Designing a minibinder against tRNA pseudouridine synthase B

Our target comes from tRNA pseudouridine synthase B of Gammaproteobacteria, an enzyme that converts a uridine in tRNA to pseudouridine. The site we are looking at combines a helix rich in aromatic side chains, the loop that follows it, and a nearby strand.

Here is the target sequence, which may be one domain of the enzyme: MHADGGNEAVDRFLMPSDSGLLDWPLLKFSEHSSFYWLHGQPVRAPDAPKFGMVRVQDHEGRFIGIGEVSEDGRIAPRRLIRSE

And here is our starting minibinder, 93 residues long: SPLLRFVAESSRPDVLSELSYLLQSNLQRAERVRSERDLREVERINDRAHRLMIFLFKNPGMSDAEFRRIAEEVARLIEEGARRLEEIARREQ

Co-folded model of the target and the binder:
């Protein structure tokens, strides 16, 4: 469940073939959206898939959690990853 | 306005959630603004609202009166930003 991952071809090639977060679509949030995300707020993501799970990065490429697409198109946080 | 009434009457988590939602809409709409002058004007409004939201989230112990006062200012900034974005969209169509 808690796989570390980038969405780079080299990372994927070097990782086990097991399912992980790399199979989920990646959304990259702006600095503003990342703030709201890390405070547990759903984030508006017009380019997200219509449903399902996504993995989320901040504007610097750091993994900040996983979320689920709601019917209104927002991404609801399901797990947050905070860094100090 | 209906947003100001919502801010006055709703729980802090509900207010924070709705204001975050509405401000995020304005932030994303600003990305489509083509005029540099118009973009700077809207960004000033959005940035002030965003800084106040940061203050609300980072100060959970504030009094209810202080929370409502600041949340109302955020709501007013969101409404002003939305009006400006609508005017800009009409000019740039």
């Amino acid at each position: 469940m808690h796989a570390d991952g980038g969405n780079e071809a080299v990372d994927r090639f070097l990782m086990p073939s097991d399912s992980g977060l790399l199979d989920w679509p990646l959304l990259k949030f702006s600095e503003h959206s990342s703030f709201y995300w890390l405070h547990g707020q759903p984030v508006r993501a017009p380019d997200a898939p219509k449903f399902g799970m996504v993995r989320v990065q901040d504007h610097e490429g750091r993994f900040i959690g996983i979320g689920e697409v709601s019917e209104d198109g927002r991404i609801a946080p399901r797990r947050l990853i905070r860094s100090e | 306005s209906p947003l100001l009434r919502f801010v006055a009457e709703s729980s802090r988590p509900d207010v924070l959630s709705e204001l975050s939602y509405l401000l995020q809409s304005n932030l994303q709409r600003a990305e489509r603004v083509r005029s540099e002058r118009d973009l700077r004007e809207v960004e000033r409004i959005n940035d002030r609202a965003h800084r106040l939201m940061i203050f609300l989230f980072k100060n959970p112990g504030m009094s209810d009166a202080e929370f409502r006062r600041i949340a109302e200012e955020v709501a007013r900034l969101i409404e002003e930003g939305a009006r400006r974005l609508e005017e800009i969209a009409r000019r740039e169509q």

The structures are all computed, so take every effect on binding as a prediction rather than a measurement.

On the target, the helix presents H32, F35, Y36 and H39, the loop runs through Q41, P42, V43, R44 and P46, and the strand supplies R74. The binder meets them with its second helix, through S20, Y21, Q24, S25, L27 and Q28, and its third, through H50, M53, I54 and F57. Each step makes changes to the best binder so far, which we call the incumbent.

Step 1. The modeled complex suggests that L27Y with H50F greatly loosens binding compared with the starting design. In the incumbent, L27 rests against target H32, while binder H50 touches target H32, F35 and Y36 and hydrogen-bonds to that tyrosine. Phenylalanine cannot make such a bond, which may matter, but the variant has no reliable placement to inspect. We keep neither change.

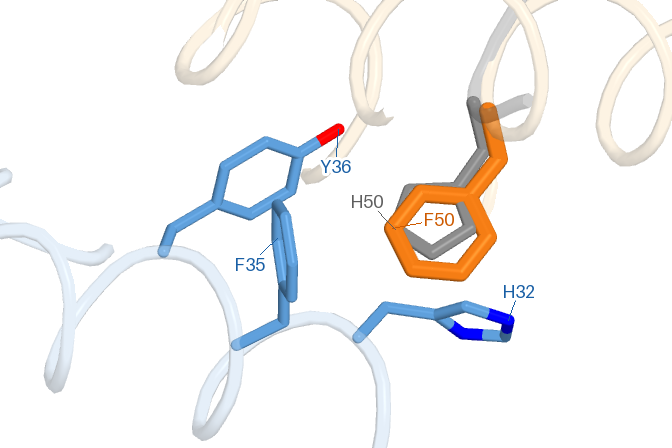
Binder H50F beside target H32, F35 and Y36, with the old side chain gray, the new one orange and target residues blue. The close-ups each come from a single predicted structure, whose polar contacts are dashed; only those that persist from model to model count as bonds in the text.

Step 2. Honestly, the Y21W and S25R mutant looks like a wash in the prediction. Tryptophan still lies against target R44 and R74 but loses tyrosine's hydrogen bond to R44, and the new arginine only grazes R44, where serine had packed. Binder Q24 picks up contact with target V43, so losses and gains may cancel. The incumbent stays.

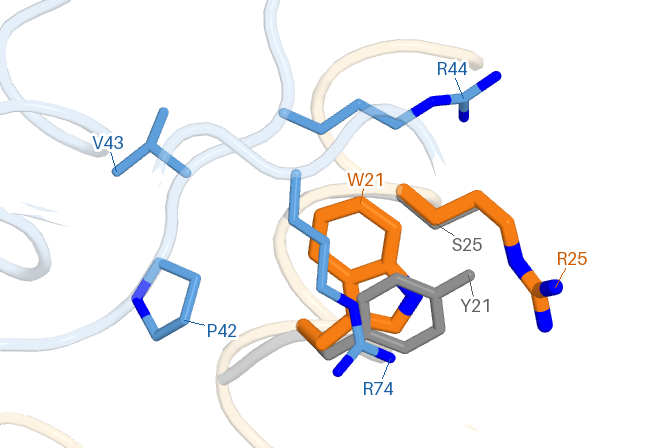
Binder Y21W and S25R with target P42, V43, R44 and R74.

Step 3. S20L with F57K is predicted to strongly disfavor complex formation. Binder S20 sits against target Y36, and binder F57 spreads across target F35, Y36, H39 and Q41. Leucine could crowd the first spot, and a charged lysine seems a poor substitute for a ring at the second. With no trustworthy bound structure, both remain guesses, and we drop the pair.

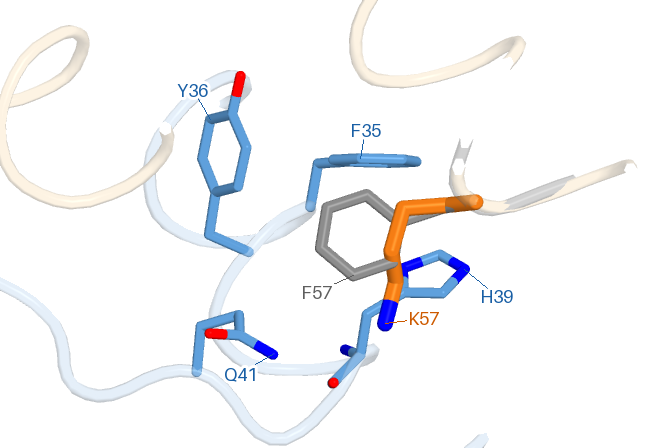
Binder F57K, laid onto the earlier design's pose, with target F35, Y36, H39 and Q41.

Step 4. Following L27H and M53F, the binder is expected to bind far more weakly. The original leucine and methionine offer nonpolar surfaces to target H32 and Y36, respectively. Histidine is more polar, and phenylalanine cannot flex around a neighbor as methionine does. Either could explain why the variant finds no convincing position on the target. The incumbent holds.

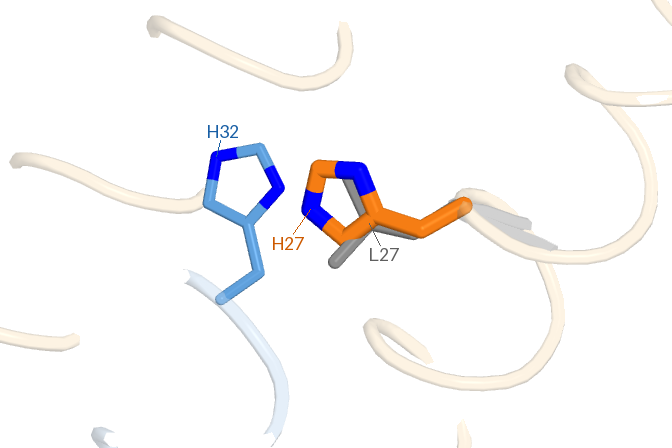
Binder L27H, superimposed on the earlier design's pose, beside target H32.

Step 5. Swapping in D47V and F57Q leaves a much weaker predicted binder. Binder D47 only brushes target H32, whereas binder F57 nestles among the target helix's rings. I would suspect the loss of that aromatic surface first, although the changes come together and the new contacts are too uncertain to read. Neither goes forward.

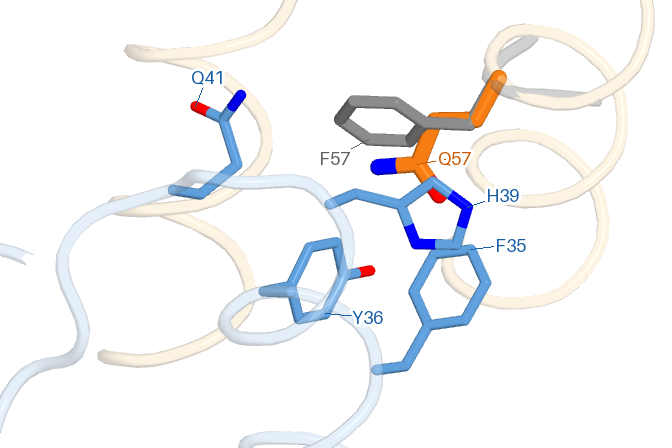
Binder F57Q, laid onto the earlier design's pose, with target F35, Y36, H39 and Q41.

Step 6. Q28S and K58P, placed in the incumbent, shift computed binding sharply for the worse. Binder Q28 leans on target R44 and hydrogen-bonds to its backbone, which serine may be too short to reach. Binder K58 hardly meets target F35, but proline there could distort the third helix right beside F57. No dependable complex emerges, and we discard both changes.

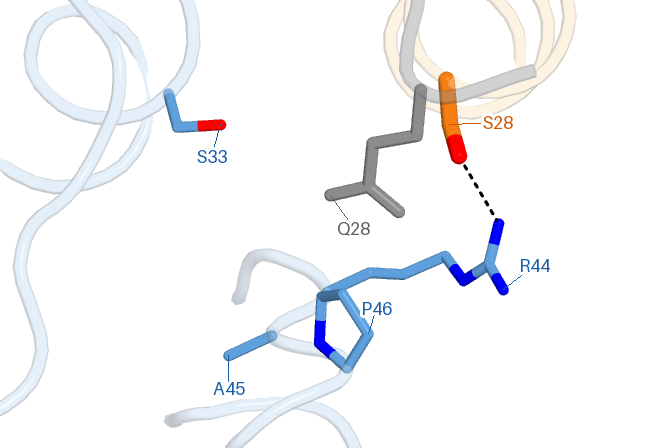
Binder Q28S with target S33, R44, A45 and P46.

Step 7. Modeling suggests that Q24W with M53F loosens binding severely, leaving the binder without a well-defined position. Binder Q24 normally fits against target Y36 and R44 and hydrogen-bonds to the backbone of P42 and R44. A bulky tryptophan is unlikely to reproduce that amide's geometry. M53F also alters the surface facing target Y36, so we cannot divide the blame. We keep the incumbent.

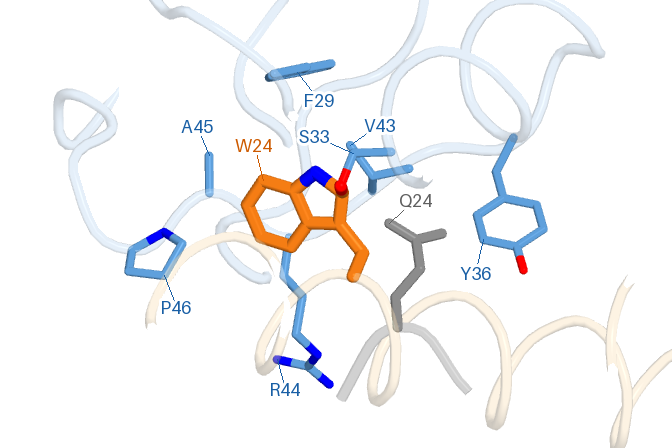
Binder Q24W with nearby target residues, including S33, Y36, V43 and R44.

Step 8. Frankly, the S20N and F57L mutant looks like a long step backward in the model, with no credible bound arrangement. Leucine keeps binder position 57 hydrophobic, but lacks the broad, flat face that phenylalanine offers to target F35, Y36 and H39. That hints that shape matters here, though asparagine replacing the small serine against target Y36 could also be responsible. We set both aside.

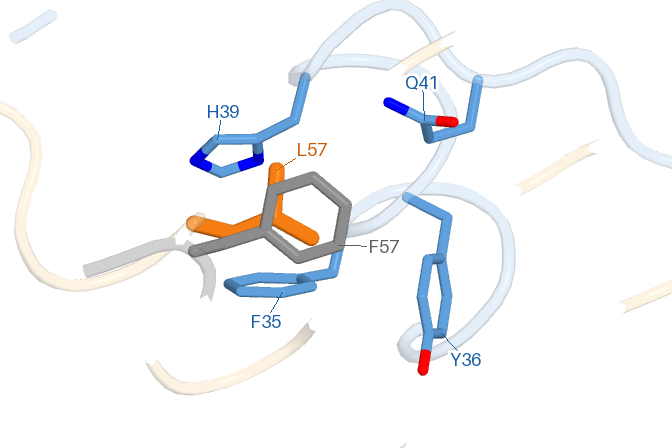
Binder F57L with target F35, Y36, H39 and Q41.

Step 9. L23F with K58V likely disfavors complex formation, according to the prediction. Binder position 23 goes from skimming target Y36 to packing against it, while V58 only grazes target F35 and H39. Meanwhile, binder S20 loses target Y36, and binder Y21 loses both its packing and its hydrogen bond with target R44. The larger ring may buy its contact by displacing others. The incumbent stands.

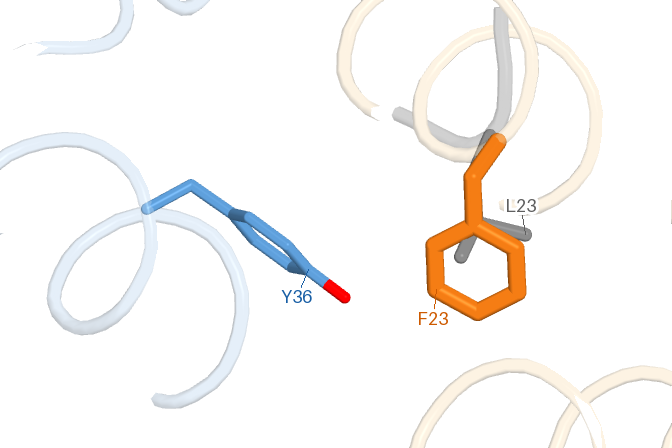
Binder L23F beside target Y36.

Step 10. Following Y21D and Q28L, the binder is predicted to bind more strongly. Where tyrosine touched target R44 and R74 and hydrogen-bonded to R44, aspartate forms salt bridges with both, a natural match for a positive patch. Leucine gives up glutamine's backbone hydrogen bond but stays against target R44 and reaches the nonpolar ring of P46. Binder S25 stops packing against target R44. Either change could supply the gain, and both enter the new incumbent.

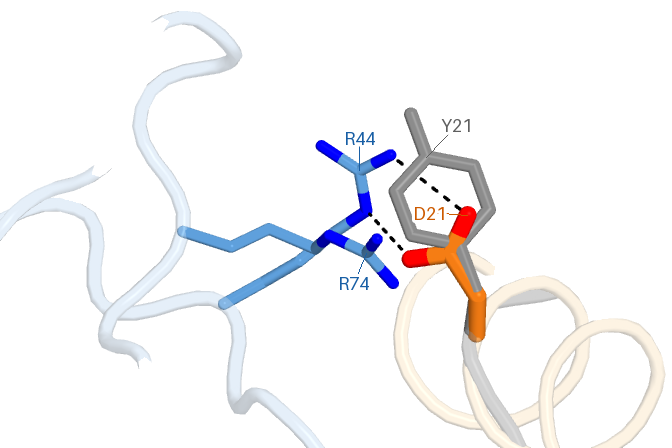
Binder Y21D with target R44 and R74.

Step 11. Swapping in S25K and L27Y leaves a stronger predicted binder. Binder S25, which hydrogen-bonds to target R44 in this incumbent, becomes a lysine lying along that arginine, with their positive charges close. Tyrosine takes over leucine's contact with target H32, and binder Q24 loses its packing with target Y36. These contacts do not readily explain the gain, though an aromatic ring may suit the histidine better. We carry both changes forward.

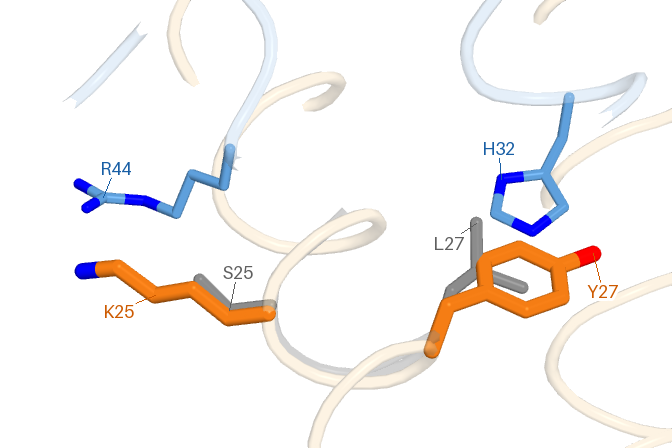
Binder S25K and L27Y with target H32 and R44.

Step 12. K25L and Y27F, placed in this new incumbent, leave computed binding about where it was. Leucine keeps the contact with target R44 without the like charge, and phenylalanine still meets target H32. Unless opposing effects cancel, neither the lysine's charge nor the tyrosine's hydroxyl matters much. The binder keeps K25 and Y27.

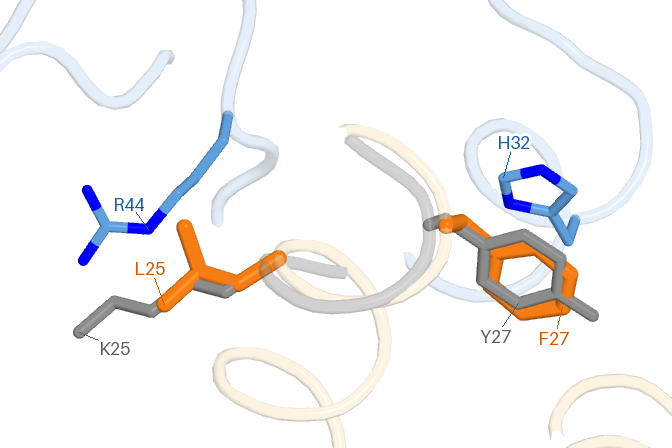
Binder K25L and Y27F with target H32 and R44.

Step 13. The modeled complex suggests that H50F with E72R loosens binding. Phenylalanine still contacts target H32, F35 and Y36, but histidine's hydrogen bond to Y36 is gone. Binder Q24 regains its contact with that tyrosine, apparently without making up the difference. Binder position 72, on the fourth helix, has no lasting target contact before or after, so the missing bond is the likelier cause. We take neither change.

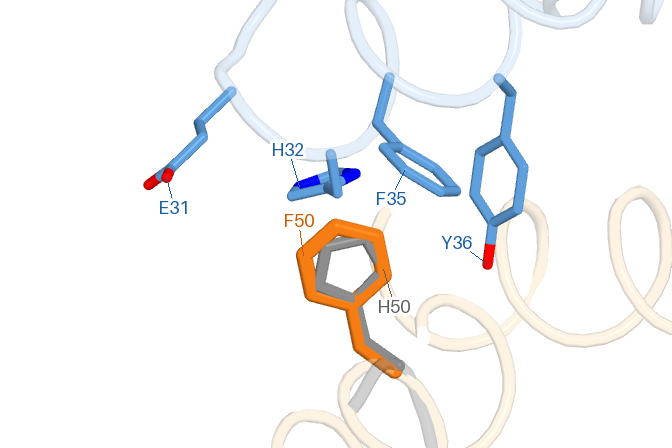
Binder H50F with target E31, H32, F35 and Y36.

Step 14. Honestly, the S20T and Q24Y mutant looks like a major setback in the prediction. Threonine adds a methyl group where binder S20 meets target Y36, and tyrosine replaces the amide that hydrogen-bonds to the target backbone at P42 and R44. As in step 7, a variant with a large ring at binder position 24 cannot be placed reliably. Losing those bonds is a plausible reason, though threonine may contribute. The incumbent remains.

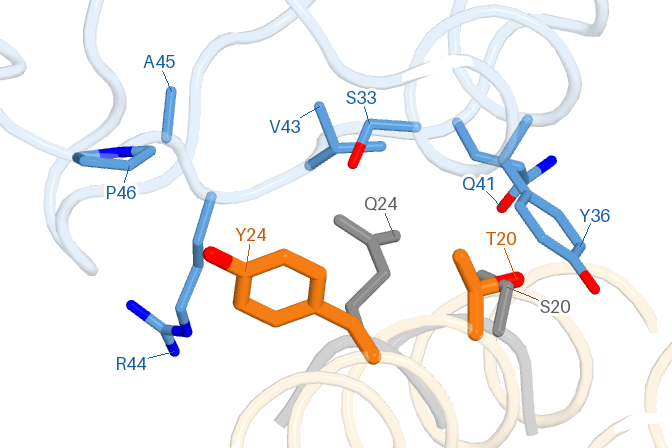
Binder Q24Y and S20T with target residues including Y36, Q41, V43 and R44.

Step 15. H50F with V74A is expected to strongly disfavor complex formation. Again the ring keeps its neighbors but loses the hydrogen bond to target Y36, while binder Q24 returns to that tyrosine. Binder position 74 makes no consistent target contact as valine or alanine. Trimming it might weaken the binder's own packing, but the interface contacts do not explain the steeper drop than in step 13. We reject the pair.

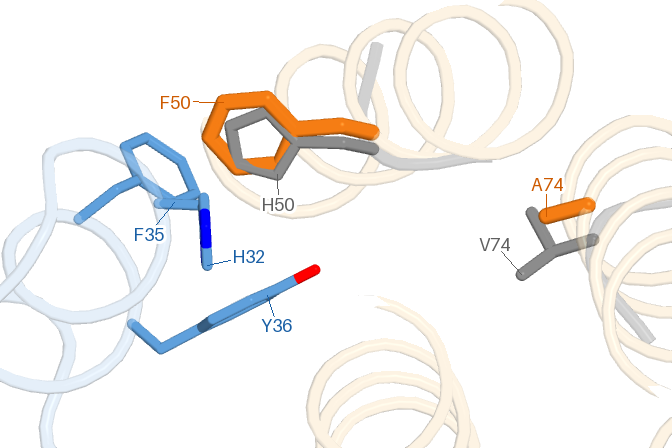
Binder H50F and V74A, shown with target H32, F35 and Y36.

Step 16. Following S17A and H50F, the modeled binder holds the target far more weakly. Binder position 17 only brushes target Q41, whether as serine or alanine. Binder F50 once more preserves the packing without the hydrogen bond to target Y36, and binder Q24 again touches that tyrosine. With different partners, H50F keeps accompanying a loss, which points toward the histidine's polar chemistry. The incumbent is unchanged.

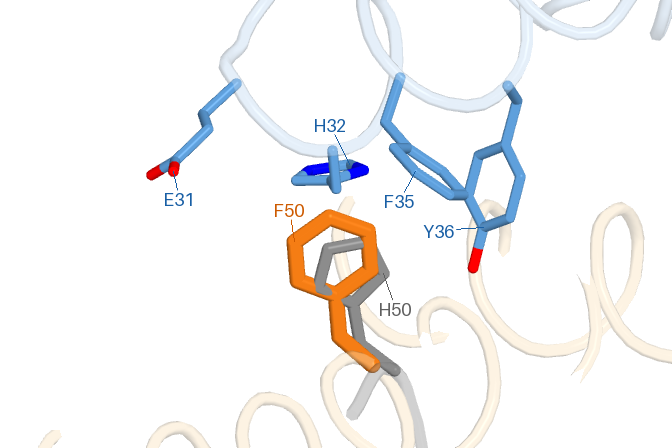
Binder H50F beside target E31, H32, F35 and Y36.

Step 17. Swapping in S17A and K58R leaves a binder predicted to be about equally good. Before and after, these positions make only glancing contact with target Q41 and F35, respectively, so mild substitutions plausibly have little to disturb. Seeing S17A tolerated here also strengthens the suspicion that H50F drives the loss in step 16. We stay with the incumbent.

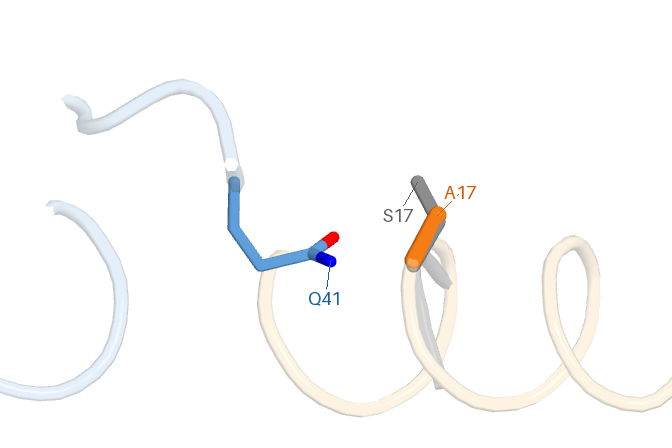
Binder S17A beside target Q41.

So the best design overall is the one from step 11, carrying Y21D, S25K, L27Y and Q28L. Its predicted binding is far better than that of the starting design, and its interface is modeled with confidence.

Here is its sequence: SPLLRFVAESSRPDVLSELSDLLQKNYLRAERVRSERDLREVERINDRAHRLMIFLFKNPGMSDAEFRRIAEEVARLIEEGARRLEEIARREQ

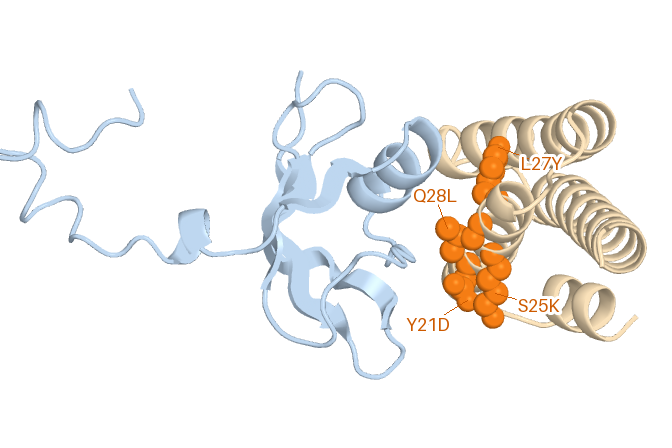
The whole final complex, with the target pale blue, the binder pale orange and the side chains that differ from the start as orange spheres.

What, then, does this target want? Since the changes come in pairs, our reading of any one position is an inference. Facing the target's loop and strand, the predictions favor an aspartate at binder position 21 to pair with target R44 and R74, a glutamine at binder position 24 to hydrogen-bond to the loop backbone, and a leucine at binder position 28 to cover target R44 and P46. Binder position 25 seems permissive, with lysine or leucine able to lie along target R44.

Facing the target's helix, the predictions favor tyrosine or phenylalanine at binder position 27 against target H32, and a histidine at binder position 50 that both packs and hydrogen-bonds to target Y36. They also favor keeping the binder's small S20 and flexible M53 against that tyrosine, and its aromatic F57 across target F35, Y36, H39 and Q41. Binder I54 adds nonpolar contact with target F35, though no step tests it.

The predictions argue against large rings at binder positions 23, 24 and 53, against giving up the ring at 57, and probably against proline beside it. They also caution against trading the binder's H50 for phenylalanine: a side chain can touch all the same neighbors and still lack the chemistry that the site appears to need.